An aspartate juts from a helix of the target, a tail assembly chaperone from Streptomycetaceae, beside a hydrophobic stretch flanked by lysines. What should a nanobody offer such a surface? Every structure and binding effect described here is computed, not measured.

The target: MTTLDFANLKAEAERKHAGKGMPFIAKSGKKVRLRRIEALPGGDLKTVLALLDLVQSEKVSNEKRIDAMSALLVAVASDKKAMRESVDALPLEQAMVVVERWMEGAAPGEASA

The starting nanobody: QVQLQESGGGLVQPGGSLRLSCAASGRTLSSYAMSWFRQAPGKEREFVAVASRKGGLTFYADSVQGRFTVSRDDAKNTVYLQMNSLKPEDTAVYYCAIFEVDPDLRFYEYWGQGTQVTVSA

Predicted complex (target, then binder):
């Protein structure tokens, strides 16, 4: 039986994913990283996986789409408070831009120039 | 009310290939992304791949990018994971999962029982 050390596992994950994800400058001016799917803690990962279809749906109201986009962006953010404050200040179209840019960069293993 | 059944696991040599299947039953899954996770001994369950139903989006973990391909057959409520160029570190129990959100943003999760994949010389 192997004893798992949370601090070592977390540090390993941070090293593995260093420099990945999408940088975002929050409303406050803070630097936030929108993490890739494979870098997310389990609860955040499950939130994102549940929302992928909903954020793209034309069958739901704009109110529900913005709520889903907000929840997704907060789930991927390295600083959730800064991210929520930013998304709360964005209209739907601009929130969509952020989500779409995150999706373009979320595919693991692509080389970045 | 949603049941997921994985199949296709087994023992394979390094460099070999396997194709996993996950059939969903119970209720219709037309609106849900279908995901693959895996858990190696002594490690936490980790994300492998997801196929979004809408828009046809797929995402992969870094460790499998370029080697694994996820696909769906919506008529059969089935997701597939084609695993090529298998390595010993791919040894794990592979799970199919669906995460669902209702209109009130309440989250539900459904997991299969898992299928063992062993990559050994």
């Amino acid at each position: 039986m192997t004893t798992l050390d949370f601090a070592n596992l977390k540090a390993e994950a941070e090293r593995k994913h260093a420099g990945k994800g999408m940088p975002f400058i929050a409303k406050s001016g803070k630097k936030v990283r929108l993490r890739r799917i494979e870098a997310l803690p389990g609860g955040d990962l499950k939130t994102v996986l549940a929302l992928l279809d909903l954020v793209q749906s034309e069958k739901v109201s704009n109110e529900k789409r913005i709520d889903a986009m907000s929840a997704l962006l907060v789930a991927v953010a390295s600083d959730k408070k800064a991210m929520r404050e930013s998304v709360d200040a964005l209209p739907l179209e601009q929130a969509m831009v952020v989500v779409e840019r995150w999706m373009e960069g979320a595919a693991p293993g692509e080389a970045s120039a | 009310q949603v049941q997921l059944q994985e199949s296709g696991g087994g023992l394979v040599q390094p460099g070999g290939s396997l194709r996993l299947s996950c059939a969903a039953s119970g209720r219709t899954l037309s609106s849900y992304a279908m995901s693959w996770f895996r858990q190696a001994p002594g490690k936490e369950r980790e994300f492998v791949a997801v196929a979004s139903r809408k828009g046809g989006l797929t995402f992969y973990a870094d460790s499998v990018q370029g080697r694994f391909t996820v696909s769906r057959d919506d008529a059969k409520n089935t997701v597939y994971l084609q695993m090529n160029s298998l390595k010993p570190e791919d040894t794990a129990v592979y799970y199919c999962a669906i995460f669902e959100v209702d209109p009130d943003l309440r989250f539900y999760e459904y997991w299969g029982q898992g299928t063992q994949v062993t990559v050994s010389a």

Numbering runs sequentially along each chain, not by an antibody scheme. That aspartate is target Asp53, which hydrogen-bonds to the backbone of the binder's CDR1 and CDR2 loops. Framework Phe37 and Phe47 cover target Leu45 and Leu49, while CDR3 reaches from target Lys46 to Lys64. Every swap is in the binder, and each variant is built on and compared with the baseline, the best design so far.

What happens with Ala33Asn/Phe99Gln? Computed binding goes down sharply. In the baseline, the backbone of CDR1 Ala33 bonds to target Asp53, and CDR3 Phe99 rests on target Lys46, Leu49 and Ala50. The variant has no reliable placement. A polar amide may suit that greasy patch poorly, though either swap could be responsible.

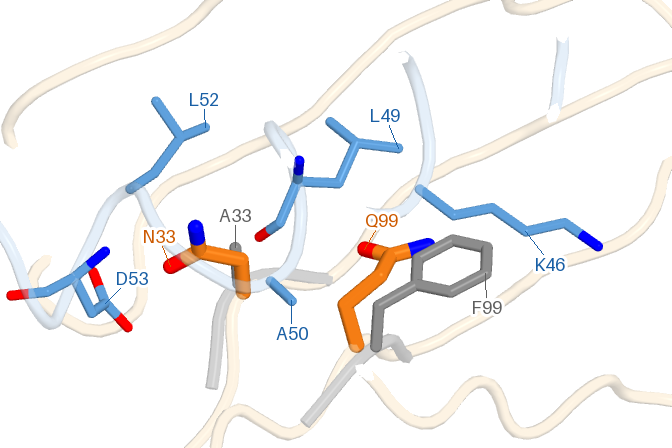
Ala33Asn/Phe99Gln is overlaid on the baseline pose near target Lys46, Leu49 and Asp53, with old side chains gray, new ones orange and target residues blue. Each close-up shows one of several predicted models, with close polar atoms joined by dashes; the text follows the consensus of the predictions, so the two can differ.

How about Ser52Met/Phe99Gly? This variant is a far poorer predicted binder, with no dependable pose. Glycine removes the ring that covers target Leu49, while methionine adds bulk in CDR2 where Ser52 only grazes target Asp53 and Gln56. A cavity and crowding are both plausible.

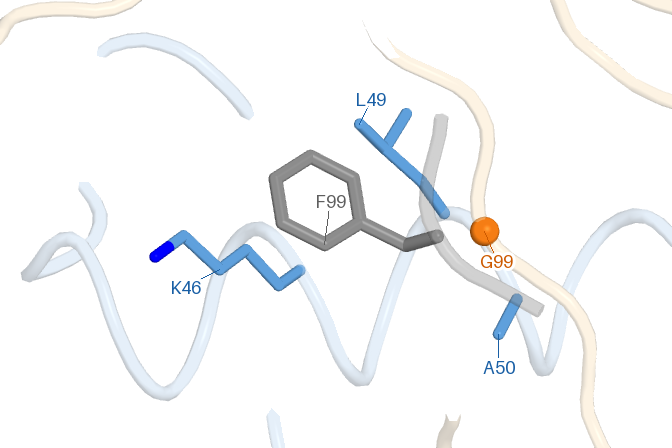
Phe99Gly is shown beside target Lys46, Leu49 and Ala50.

What would you expect from Ser52Ala/Phe99Trp? It underperforms badly in silico, and its position on the target is uncertain. Alanine merely drops a hydroxyl, and tryptophan stays aromatic. The larger ring may not fit against target Leu49 and Ala50, or the serine may help shape CDR2.

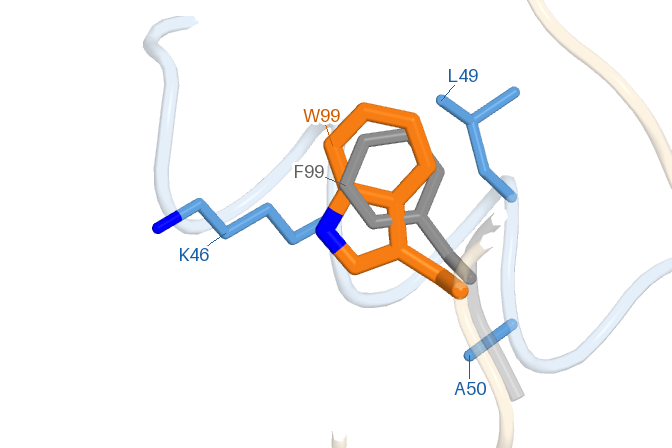
Phe99Trp appears with target Lys46, Leu49 and Ala50.

How does Phe59Val/Phe99Ile fare? It is predicted to bind much worse. CDR2 Phe59 lies on a second hydrophobic patch, target Ile37, Leu52, Met103 and Ala106. Both swaps trade a flat ring for a smaller branched chain, and no convincing complex emerges, suggesting that greasiness alone is not enough.

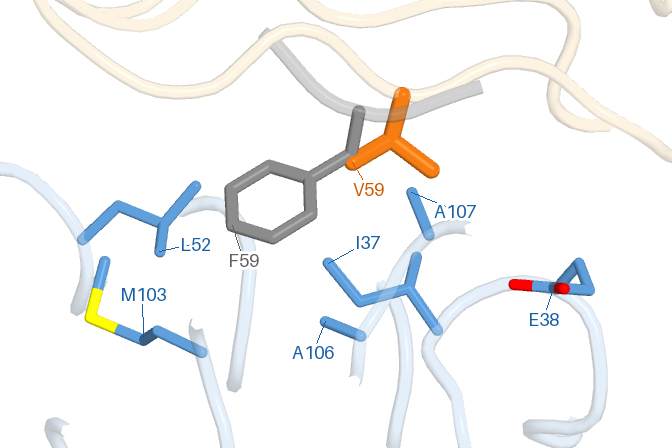
Phe59Val is drawn among target Ile37, Leu52, Met103 and Ala106.

And Phe59Ser/Phe99Tyr? Computed binding again falls steeply, leaving no trustworthy contacts to inspect. Serine is too short to cover the patch around target Ile37 as the ring does, and tyrosine adds a hydroxyl near target Leu49 that might lack a partner. The two effects cannot be separated.

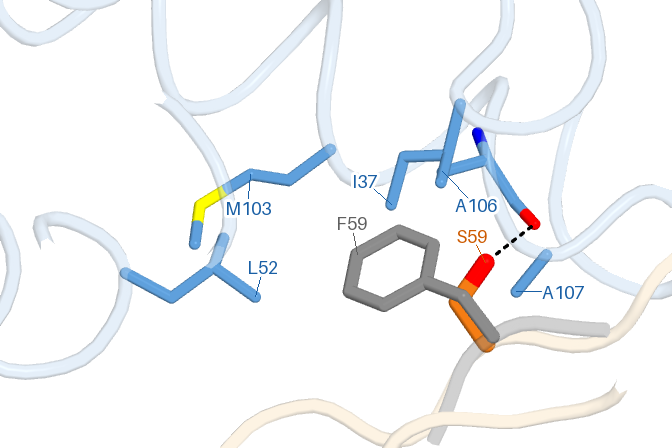
Phe59Ser is shown with target Ile37, Leu52, Met103 and Ala106.

What do the new charges of Phe59Arg/Pro103Asp do? They make a better predicted binder. Arg59 gives up target Leu52 and Met103 but still lies along Ile37 and Ala106, adding a salt bridge to Glu38 and a hydrogen bond to the Ala106 backbone. In CDR3, Asp103 forms a salt bridge with target Lys64, replacing proline's packing and backbone bond. Charge pairing plausibly outweighs the losses, which include binder Asp62's bridge to target Lys20. Both swaps enter the baseline.

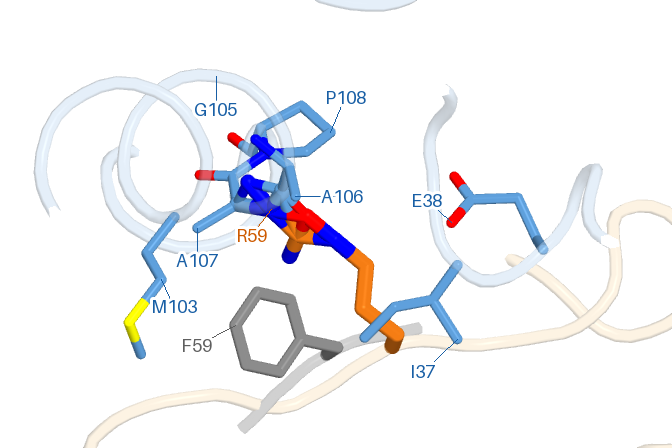
Phe59Arg appears beside target Ile37, Glu38, Met103 and Ala106.

Where does Lys54Leu/Leu57Phe, in CDR2, take us? Computed binding goes up. Lys54 has no lasting contact in this baseline, whereas Leu54 leans on target Gln56 and Ser57 and bonds through its backbone to Asp53. Leu57 touches only target Leu52, but Phe57 also reaches Ile37, Trp102 and Met103. The ring probably fills that hydrophobic patch more fully, although neither swap is tested alone. Both are carried forward.

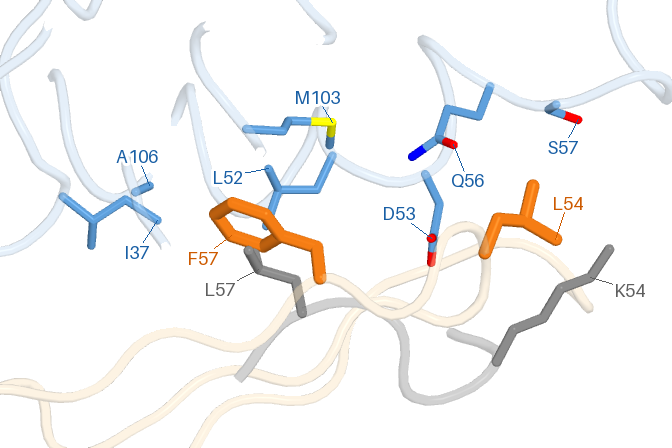
Lys54Leu/Leu57Phe is drawn with target Ile37, Leu52, Asp53, Gln56, Ser57 and Met103.

What follows from Gly55Asn/Phe99Tyr? The variant is predicted to bind far worse. Tyr99 keeps the contacts with target Lys46, Leu49 and Ala50, but Asn55 loses glycine's faint touch on target Gln56, and neighbouring Leu54 loses its bond to target Asp53. The CDR2 turn may need glycine's flexibility, or the added hydroxyl may be costly to bury.

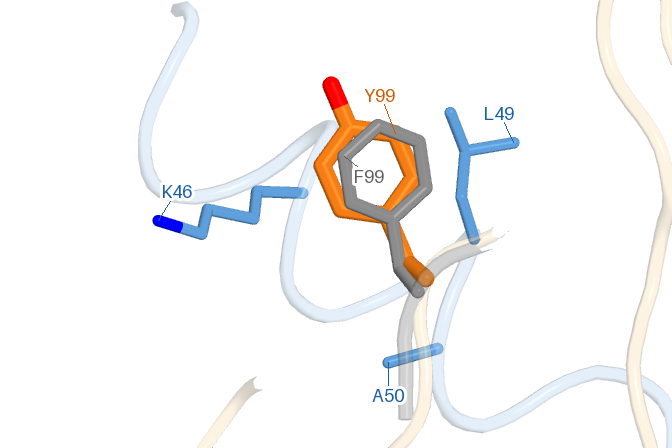
Phe99Tyr is shown against target Lys46, Leu49 and Ala50.

What if Leu54Lys/Arg59Phe restores the starting residues at those positions? Computed binding drops a long way. Lys54 lets go of target Asp53, Gln56 and Ser57. Phe59 spreads across the hydrophobic patch but lacks arginine's hydrogen bond to target Ala106, and binder Phe57 loses target Ile37. Perhaps the two rings compete for the same surface.

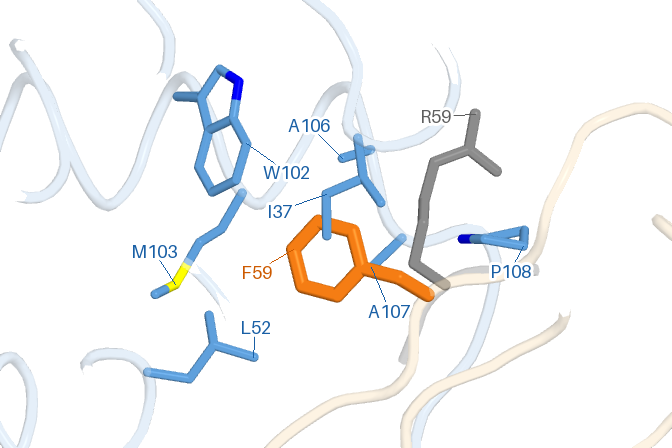
Arg59Phe appears among target Ile37, Leu52, Trp102, Met103 and Ala106.

How would you rate Ala33Glu/Gly55Asp? It is a much poorer predicted binder and finds no clear pose. In this baseline Ala33 nestles against target Leu52 while bonding to Asp53, and Gly55 skims target Gln56. Acids so near target Asp53 probably repel it, and may also crowd the loops.

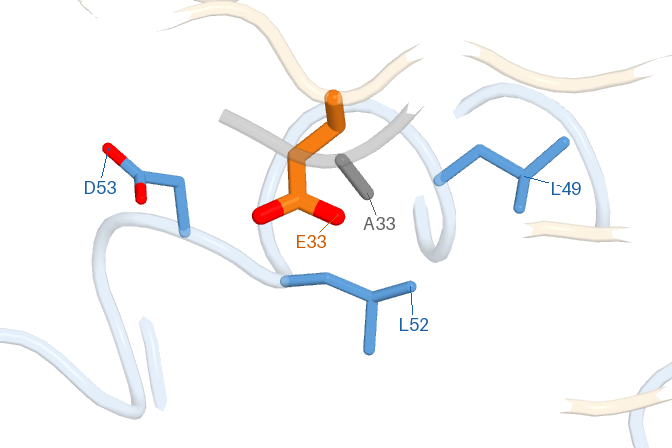
Ala33Glu is drawn near target Leu49, Leu52 and Asp53.

What about Ser35Asp/Glu100Tyr? It underperforms severely in silico, with no settled binding mode. CDR1 Ser35 only brushes target Leu49, as CDR3 Glu100 does target Ala50, so lost contacts explain little. Burying a carboxylate beside that leucine is one possible cost.

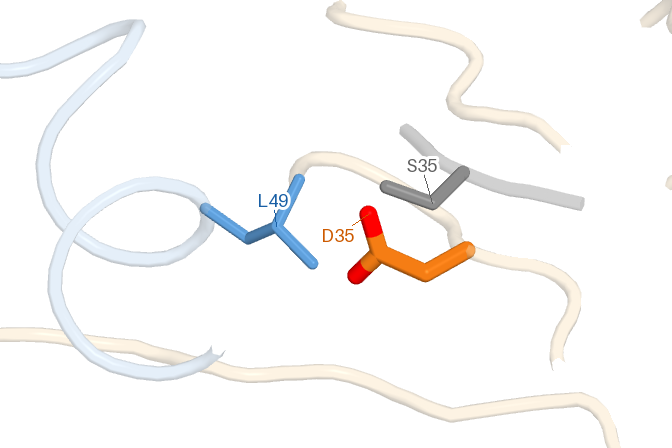
Ser35Asp is shown next to target Leu49.

Which way does Ser30Asn/Ala33Arg move things? Computed binding goes far down. Asn30 just reaches target Asp53, where serine has no regular contact. Arg33 keeps target Leu52 and gains a salt bridge to Asp53 and a hydrogen bond to Gln56. Yet binder Tyr32 and Leu54 lose their backbone bonds to Asp53, and Leu54 leaves target Ser57. An attractive new salt bridge may thus displace more than it adds.

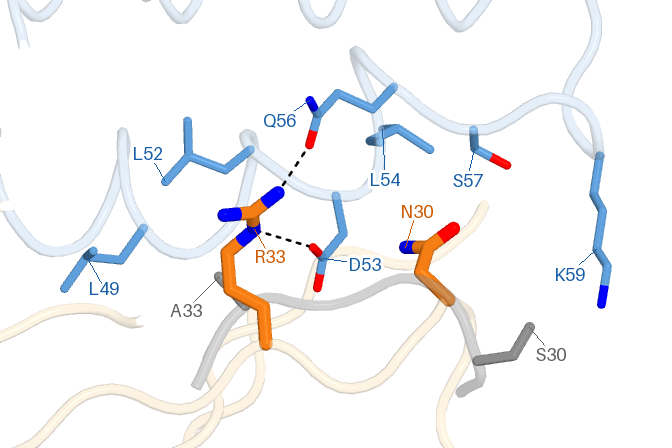
Ser30Asn/Ala33Arg appears with target Leu52, Asp53, Gln56 and Ser57.

And what of Ser52Glu/Val101Ser? It is predicted to bind much worse, and cannot be placed with confidence. Ser52 lies at the edge of target Leu52 and Asp53, and CDR3 Val101 now only skirts target Ala50, Leu51 and Leu54. Glutamate may repel the aspartate, while serine offers less hydrophobic cover.

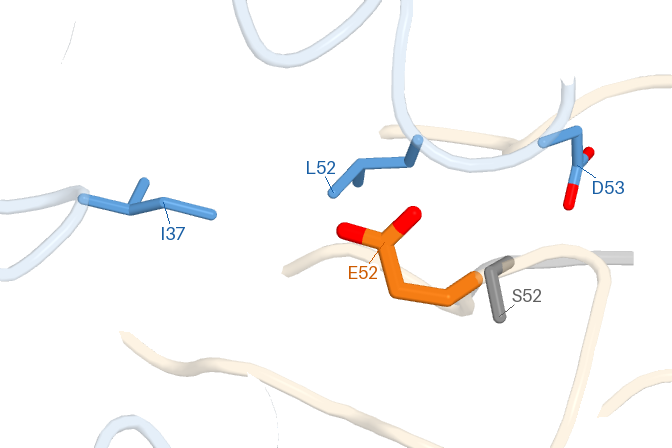
Ser52Glu is overlaid on the baseline pose beside target Ile37, Leu52 and Asp53.

How does Tyr32Ser/Thr58Arg compare? It outperforms the baseline in silico. Ser32 retains only a light touch on target Asp53, without tyrosine's backbone bond. In CDR2, Thr58 grazes target Pro108, whereas Arg58 grazes Glu110. Elsewhere, binder Tyr60 settles onto target Glu110, and binder Phe107 onto target Lys46. The swapped residues' own contacts do not explain the gain, though attraction to Glu110 or a small shift in pose might. This becomes the baseline.

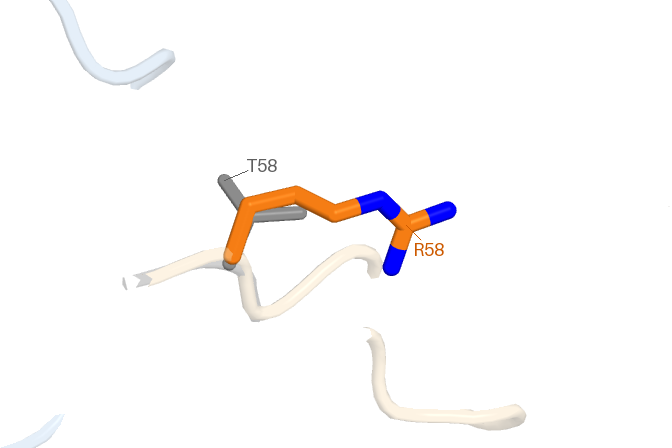
Thr58Arg is shown with no target residue near enough to draw.

What does Arg59Pro/Glu109Tyr bring? The result is a far poorer predicted binder. Arg59 now bonds to the target's Met103 backbone and rests on Ala106, while proline touches only Ile37. In CDR3, Tyr109 still lies against target Lys46 but cannot make glutamate's salt bridge, and binder Phe107 loses that lysine too. The missing polar links probably matter, and proline may distort the strand.

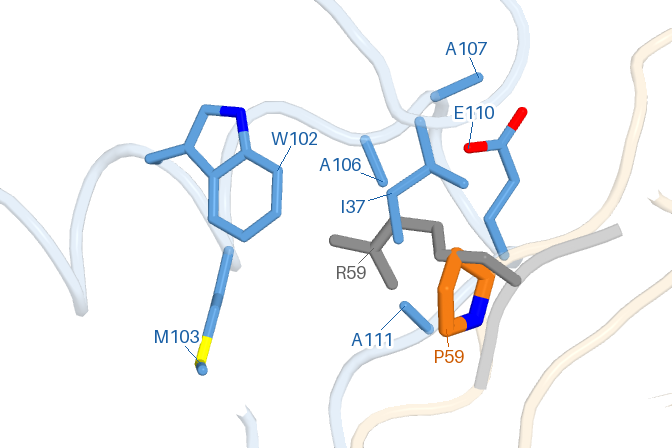
Arg59Pro is drawn with target Ile37, Trp102, Met103 and Ala106.

What is your guess for Phe99Val/Glu109His? Computed binding goes down heavily, and no credible pose remains. Both original residues contact target Lys46. Valine offers less surface than the ring and histidine lacks the negative charge, so the pair likely loosens the hold on that lysine.

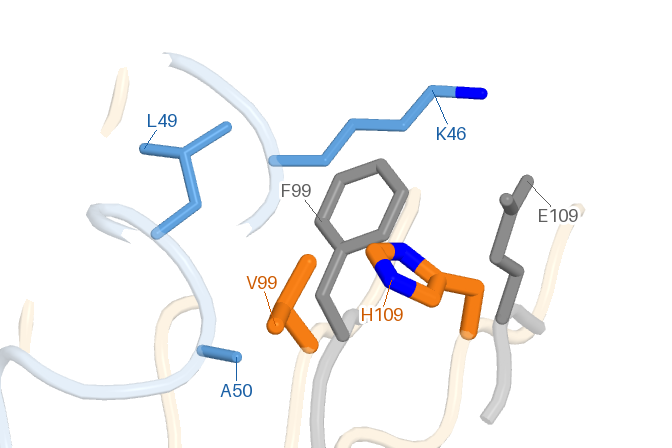
Phe99Val/Glu109His is overlaid on the baseline pose near target Lys46, Leu49 and Ala50.

The best design overall carries Tyr32Ser/Lys54Leu/Leu57Phe/Thr58Arg/Phe59Arg/Pro103Asp. It is predicted to bind far better than the start, with a confidently modelled interface.

Its sequence: QVQLQESGGGLVQPGGSLRLSCAASGRTLSSSAMSWFRQAPGKEREFVAVASRLGGFRRYADSVQGRFTVSRDDAKNTVYLQMNSLKPEDTAVYYCAIFEVDDDLRFYEYWGQGTQVTVSA

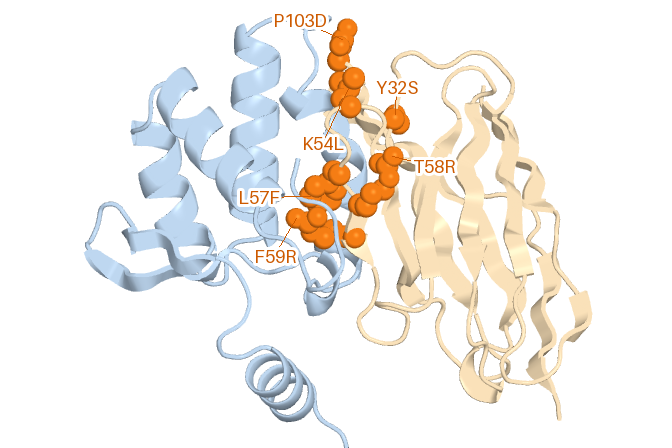
The whole final complex shows the target in pale blue and the binder in pale orange, with side chains that differ from the start as orange spheres.

So what does this target want? The predictions favor phenylalanines over its hydrophobic surfaces: binder Phe99 on target Lys46, Leu49 and Ala50, Phe57 on target Ile37, Leu52, Trp102 and Met103, and framework Phe37 and Phe47 around target Leu45. Every variant replacing Phe99 fares far worse in silico, although each carries a second swap.

Around that core they favor polar partners, with binder Asp103 and Glu109 facing target Lys64 and Lys46, and Arg59 bonding to the target's backbone. Target Asp53 is best met by the binder's backbone at positions 33, 53 and 54, with leucine at 54 lying on target Gln56 and Ser57. Binder Ser32 and Arg58 are favored as a pair, for reasons that remain unclear.

The predictions also favor keeping binder positions 33, 35, 52 and 55 small and uncharged. They argue against acids near target Asp53 or Leu49, and against bulk that disturbs the loops around that aspartate, even when it brings a salt bridge.